Designing a nanobody against bacterial endoribonuclease YbeY

The site on YbeY considered here mixes oily and aromatic side chains with charged ones, spread over helices, strands and loops. A binder, in this case a nanobody, has to shield the oily surface from water without burying charges that have no partner. All the structures and binding effects that follow are computed, and none has been measured.

Target sequence: MQLIFSNETSTKIDKKIFESVLAKAKIGKKNISLVIVGDKRIQEINKIYRGKNKPTDVISFAYEDSPEFPKENLLGEIYISLDIAKKQSKEQSHTLKYELRFLFAHGVLHLLGYTHKTEDKLKKMLEMGAGLVE

Starting nanobody: QVQLQESGGGLVQPGGSLRLSCAASGRTSGDLASSWFRQAPGKEREFVAVALVLSGSTFYADSVQGRFTVSRDDAKNTVYLQMNSLKPEDTAVYYCAILRYIGDGRSRFYWGQGTQVTVSA

Structure prediction before any mutation:
Amino acid sequence: MQLIFSNETSTKIDKKIFESVLAKAKIGKKNISLVIVGDKRIQEINKIYRGKNKPTDVISFAYEDSPEFPKENLLGEIYISLDIAKKQSKEQSHTLKYELRFLFAHGVLHLLGYTHKTEDKLKKMLEMGAGLVE
Amino acid sequence: QVQLQESGGGLVQPGGSLRLSCAASGRTSGDLASSWFRQAPGKEREFVAVALVLSGSTFYADSVQGRFTVSRDDAKNTVYLQMNSLKPEDTAVYYCAILRYIGDGRSRFYWGQGTQVTVSA
Repeated sequence: MQLIFSNETSTKIDKKIFESVLAKAKIGKKNISLVIVGDKRIQEINKIYRGKNKPTDVISFAYEDSPEFPKENLLGEIYISLDIAKKQSKEQSHTLKYELRFLFAHGVLHLLGYTHKTEDKLKKMLEMGAGLVE
Repeated sequence: QVQLQESGGGLVQPGGSLRLSCAASGRTSGDLASSWFRQAPGKEREFVAVALVLSGSTFYADSVQGRFTVSRDDAKNTVYLQMNSLKPEDTAVYYCAILRYIGDGRSRFYWGQGTQVTVSA
């Protein structure tokens, strides 16, 4: 199991803050790609892939939606906006570290197939995410 | 509709090198990954290497780590596999595969026809 980590921003972020989230999620030997980006970059990704020309806090691409891609090698990709994480951490009185880990946990749960189509499912997913970051 | 055409396969001696190319035609918007797989006679198709489109990150099967390099040339819509220090166990048909996002949280592999690589004294 391996976190493939990249940071396109000028802010230093230690990938170790995300590794405990992976350990608690028990994903086995699968790899996850995590990229920290700015608002412009995530807006472009959102537009190209999801048809929405606006920034968002996290985008995930699950490779398990393609049965030909081997799960043992790459589970998927997660893109987090540093700019929005900073804004959200201030709004919720969290550290930036906590917010980044929470957004990453949320992305990991999406890669594992959890959804939040109903309010009840969203509440359960947020509780699972909080557990991963504790 | 993406069409993939591999080239660069052939016969090479152990310790030698080959460079495989995979030219993609058609629209490339929405690609998530450019990858290589291989299938030896009597064996299942196995993962070799991948380059992620958005991040540029690469990773490899353990059996080829340090010997093979995957790369992309976006201007030519081409992905490459540089294979160094080739061994007889690398003998296989090598397939190019593109993982493309097709909407609604789904993605799909598109496969080339394969190119034969034979490593023999």

Residues are numbered sequentially along each chain, not by an antibody scheme. Every swap is in the binder, and each candidate is built on and compared with the best design so far, initially the starting nanobody.

In CDR2, L54 packs against target I45, Y49, F61 and Y79, and its backbone hydrogen-bonds to target R41. In CDR3, G105 grazes target A62 and D65. Do L54->F and G105->N compromise recognition of the target?

Prediction: Yes, severely. No reliable binding pose emerges. Phenylalanine may crowd the leucine's niche, or position 105 may lack room for a side chain.

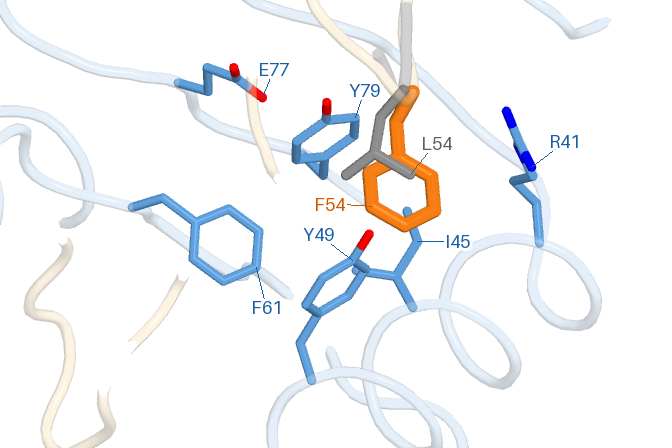
L54->F beside target R41, I45, Y49, F61 and Y79, with the old side chain gray, the new one orange and target residues blue. Dashes in these pictures mark polar contacts in a single prediction; the text follows the consensus of the predictions, so the two can differ.

In CDR1, G30 lightly touches target I48 and Y49, while L32 rests on target Y49, F61 and Y63. If we introduced G30->Y and L32->V, should we expect the binder to improve?

Prediction: No, expect a decline. The pose is uncertain, so contacts offer no explanation, though valine may be too short to span the three rings.

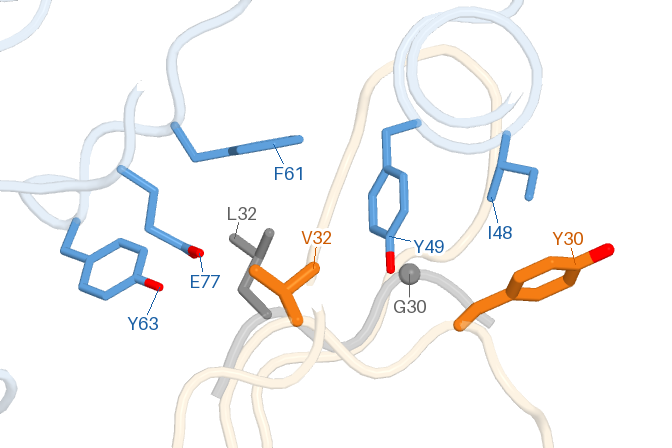
G30->Y and L32->V near target I48, Y49, F61 and Y63.

In CDR3, L99 lies against target Y63, Y101 against target Y49 and F61, and G105 just reaches target A62 and D65. Would L99->G, Y101->P and G105->Y tighten or loosen the grip?

Prediction: Loosen it greatly, with no dependable pose. Two packing side chains are lost, and all three swaps could distort the loop.

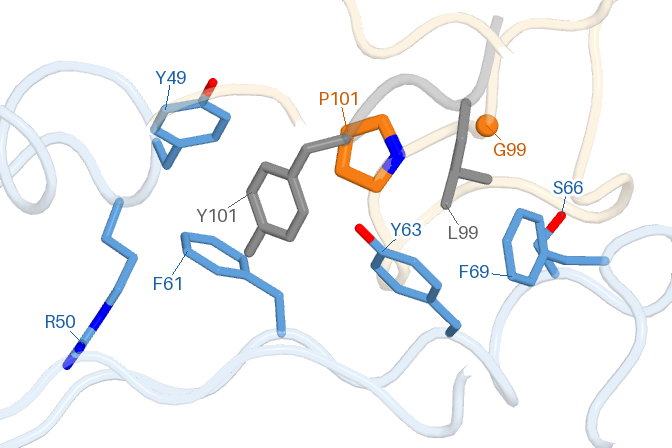
L99->G and Y101->P, overlaid on the earlier design's pose, near target Y49, F61 and Y63.

G30 skims target I48 and Y49, and F109 in CDR3 packs against target E68 and F69. Do G30->L and F109->L compromise recognition?

Prediction: No, recognition improves, and this becomes the best design so far. L30 packs against target Y49, and L109 against target S66 and F69. Binder S35 and F37 gain target F69, and F37 also target E68, although L32 loses target Y63. Extra coverage of Y49 and a resettled target loop could both contribute.

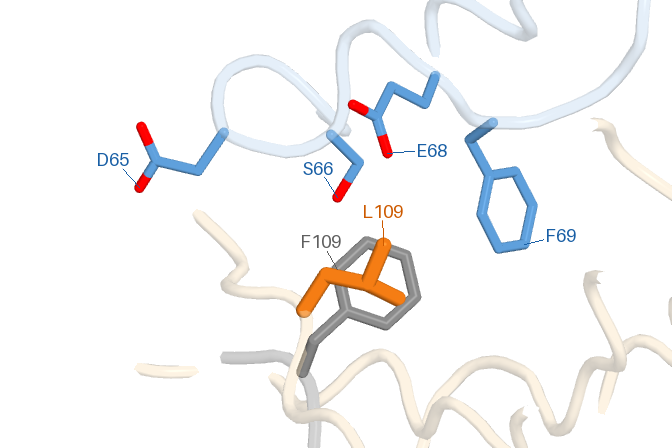
F109->L beside target S66, E68 and F69.

In CDR2, L52 now packs against target E77, and S55 brushes target V35 and Y79. If we introduced L52->Y and S55->D, should we expect improvement?

Prediction: No, expect a decline. Y52 reaches target Y63, E72 and L74, but D55 makes no lasting contact. Binder L54 loses target I45, and F59 trades target I4 for E72. The aspartate may be repelled by nearby target E77.

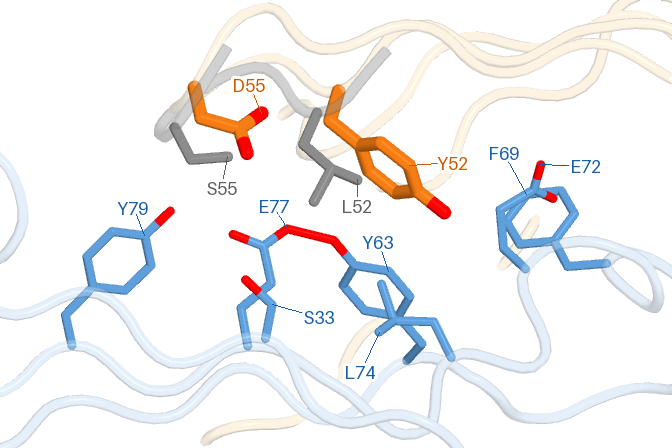
L52->Y and S55->D near target Y63, E72, L74, E77 and Y79.

L32 sits against target Y49 and F61, and G105 now shares a backbone-to-backbone hydrogen bond with target A62. Would L32->I and G105->S tighten or loosen the grip?

Prediction: Loosen it sharply. I32 keeps only target F61, and S105 merely grazes target A62. Branching close to the backbone may spoil the fit at 32, while the hydrogen bond may need a conformation that comes easily to glycine.

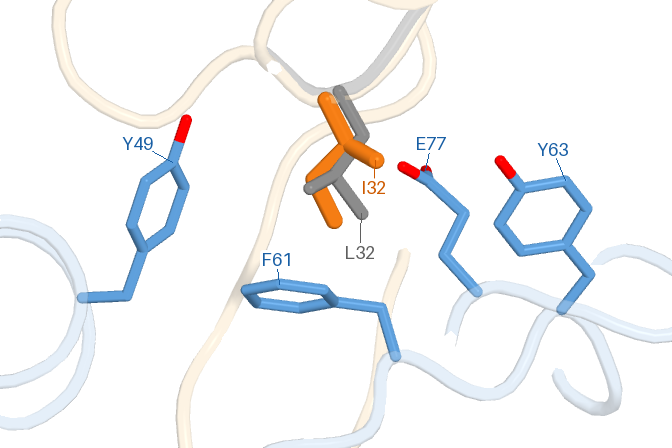
L32->I among target Y49, F61 and Y63.

L52 leans on target E77, V53 scarcely meets target Y49, and S55 skims target V35 and Y79. Do L52->Y, V53->L and S55->D compromise recognition?

Prediction: Yes, severely, and no credible pose remains. Adding V53->L deepens the decline seen with the other two swaps, perhaps because an already strained CDR2 cannot absorb another change.

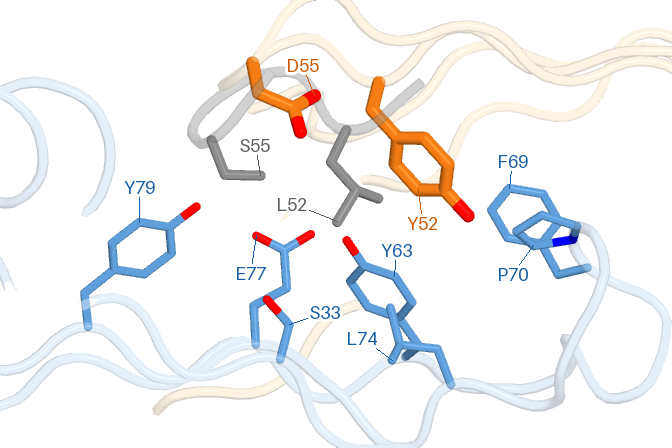
L52->Y and S55->D near target Y63, L74, E77 and Y79.

L99 packs against target Y63, while R106 in CDR3 only brushes target A62 and E64. If we introduced L99->G and R106->G, should we expect improvement?

Prediction: No, expect a decline. Both glycines make only glancing contact, and the pose shifts. Binder L32 regains target Y63, but G105 and S107 lose their hydrogen bonds to the backbone of target A62. Two extra glycines probably leave CDR3 with too little packing and too much freedom.

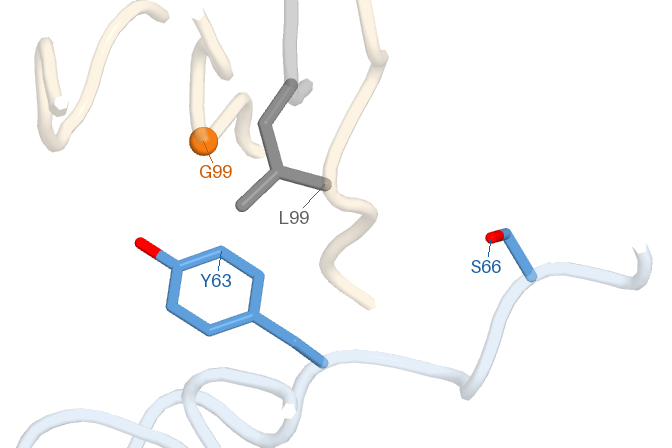
L99->G beside target Y63 and S66.

S55 lightly touches target V35 and Y79, and Y101 rests on target Y49 and F61. Would S55->W and Y101->W tighten or loosen the grip?

Prediction: Loosen it greatly. The binder finds no reliable pose, possibly because tryptophan is too bulky at one or both positions.

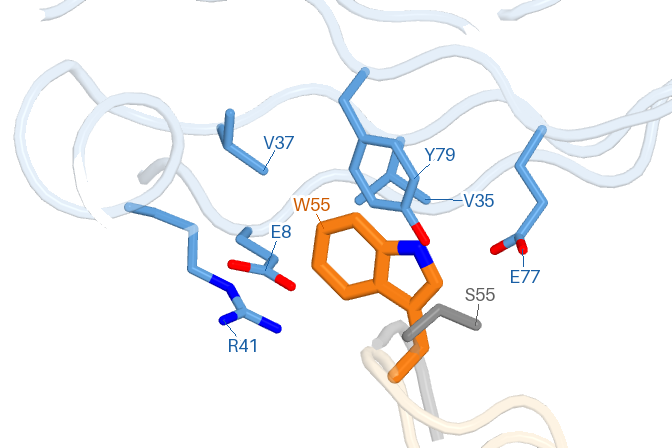
S55->W, overlaid on the earlier design's pose, near target V35, E77 and Y79.

S35 in CDR1 lies against target F69, and Y101 against target Y49 and F61. Do S35->R and Y101->S compromise recognition?

Prediction: Yes, recognition is compromised. R35 only grazes target Y63, E72 and L74, and S101 keeps target Y49 but not F61. Binder F37 and V50 lose target F69, and F37 also target E68, though W111 picks up F69. Arginine may disturb the seat for F69, and serine cannot cover what a ring did.

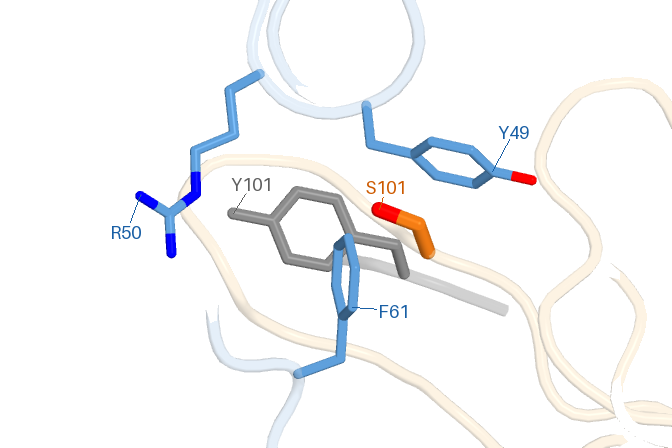
Y101->S near target Y49, R50 and F61.

S35 meets target F69, L54 nestles among target I45, Y49, F61 and Y79, and the backbones of L54 and G105 bond to target R41 and A62, respectively. If we introduced S35->K, L54->M and G105->E, should we expect improvement?

Prediction: No, expect a steep decline, with no trustworthy pose. Two long, charged side chains replace small residues in close contact with the target, so the methionine cannot be judged separately.

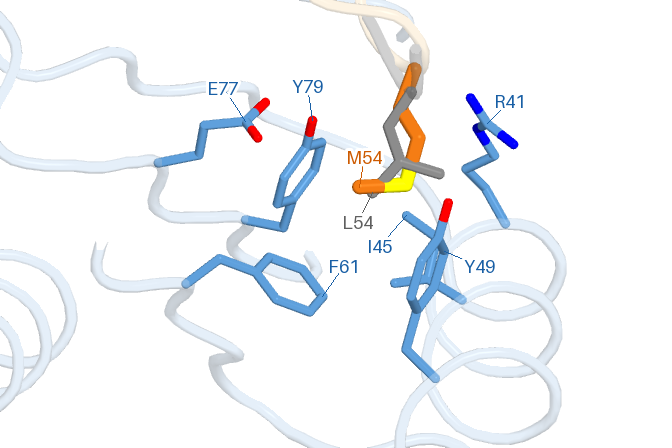
L54->M among target R41, I45, Y49, F61 and Y79.

S55 brushes target V35 and Y79, and its CDR2 neighbor S57 barely reaches target S6. Would S55->P and S57->L tighten or loosen the grip?

Prediction: Loosen it greatly, leaving the pose unresolved. Proline removes a hydroxyl and constrains the backbone, which may misshape the loop.

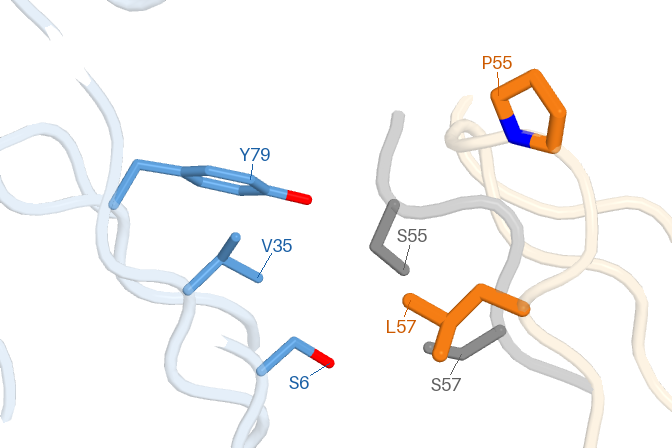
S55->P and S57->L, overlaid on the earlier design's pose, near target S6, V35 and Y79.

S34 in CDR1 has no lasting target contact, L52 packs against target E77, and S57 grazes target S6. Do S34->M, L52->Y and S57->L compromise recognition?

Prediction: No, recognition improves, and this becomes the best design so far. Y52 packs against target Y63 and L74, L57 against target I4 and L74, and M34 stays off the target. Binder S55 gains a hydrogen bond to target E77 and L32 regains target Y63, while F59 loses target I4 and L109 loses target S66. Better coverage of the oily patch is a plausible cause. Y52 and L57 previously appeared only with S55 replaced, which points to that replacement as the earlier problem.

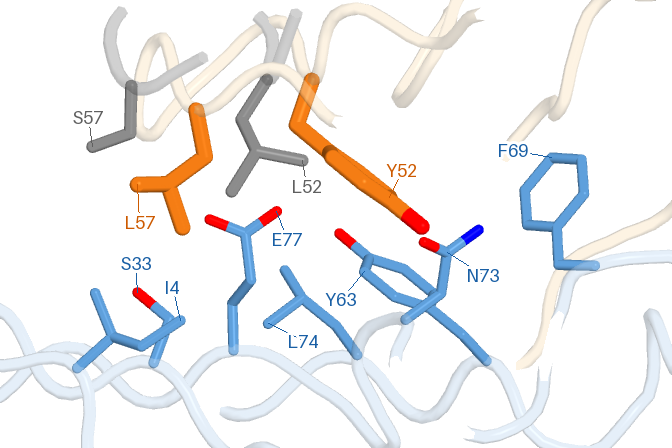
L52->Y and S57->L near target I4, Y63, L74 and E77.

L32 touches target Y49, F61 and Y63, and Y101 shares the first two. If we introduced L32->F and Y101->F, should we expect improvement?

Prediction: No, expect a steep decline. F32 keeps all three partners, but F101 loses target F61. Binder L30 also slips off target Y49, and G105 loses its bond to target A62. The bulkier residue at 32 may displace its neighbors, or the tyrosine hydroxyl may help position CDR3.

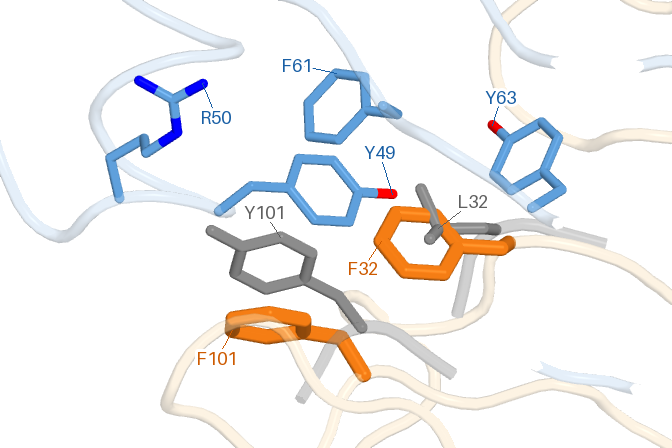
L32->F and Y101->F among target Y49, F61 and Y63.

L30 packs against target Y49, and L57 against target I4 and L74. Would L30->G and L57->K tighten or loosen the grip?

Prediction: Loosen it. G30 only skims target I48 and Y49, and K57 keeps target I4 but loses L74. Both swaps give up oily contact, which probably explains the decline.

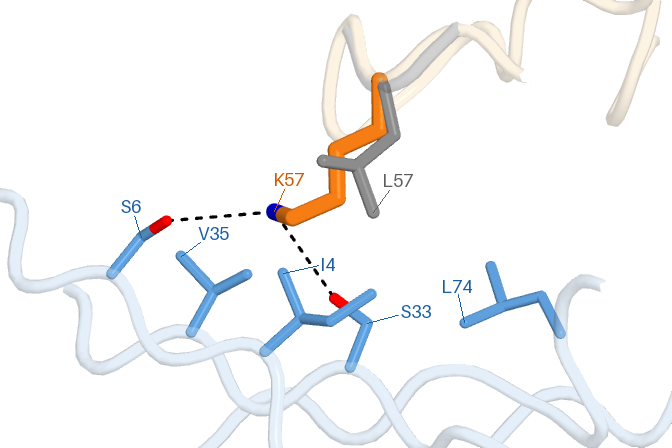
L57->K near target I4 and L74.

V53 barely meets target Y49, and R100 in CDR3 has no consistent target contact. Do V53->L and R100->I compromise recognition?

Prediction: No, recognition improves, and this becomes the best design so far. L53 still only grazes target Y49 and I100 stays off the target, so contacts do not explain the gain. The effect of V53->L seems to depend on the swaps that accompany it.

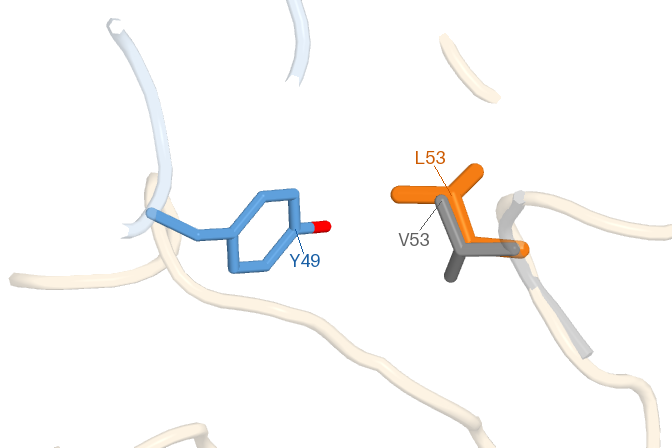
V53->L beside target Y49.

L99 rests on target Y63, and D104 in CDR3 just reaches target H110. If we introduced L99->Y and D104->E, should we expect improvement?

Prediction: Yes, improvement is expected, and both swaps are kept. Y99 packs against target Y63, E64 and F69 and hydrogen-bonds to the backbone of E64, while E104 forms a salt bridge with target K117. Binder R45 gains a salt bridge to target E68, and Y52 and S107 add hydrogen bonds to the backbone of target L74 and A62, respectively. Binder F59 loses target N73, and L109 loses packing with target E68 and F69. Both new side chains are longer, which likely brings polar partners within reach.

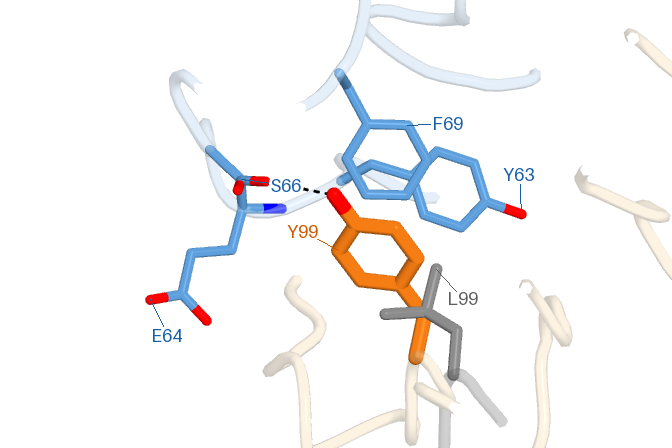
L99->Y among target Y63, E64, S66 and F69.

That candidate is the overall best, predicted to be far better than the start and modelled with a confident interface. It carries G30->L, S34->M, L52->Y, V53->L, S57->L, L99->Y, R100->I, D104->E and F109->L.

Final nanobody: QVQLQESGGGLVQPGGSLRLSCAASGRTSLDLAMSWFRQAPGKEREFVAVAYLLSGLTFYADSVQGRFTVSRDDAKNTVYLQMNSLKPEDTAVYYCAIYIYIGEGRSRLYWGQGTQVTVSA

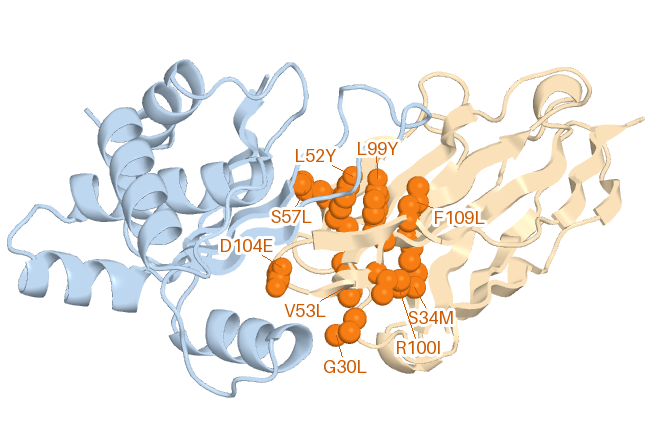
The whole final complex, with the target pale blue, the binder pale orange and side chains that differ from the start as orange spheres.

What does this target want from a binder? The predictions favor close-fitting hydrophobic cover for its aromatic residues: binder leucines at 30, 32 and 54 and tyrosine at 101 around target Y49 and F61, and tyrosines at 52 and 99 against target Y63. Binder L57 and F59 cover target I4 and L74, while small S35, together with F37, F47 and V50, seats target F69.

They also favor well-placed polar partners: binder S55 for target E77, G105 and S107 for the backbone of target A62, E104 for target K117, and R45 for target E68.

The changes to avoid, going by the predictions, are replacing binder L32, L54, S55, Y101 or G105, even with similar residues, putting a positive charge at 35 or 57, and trimming 30 or 99 to glycine. Every candidate combines several swaps, so these preferences describe patterns across candidates and leave each swap's own share uncertain.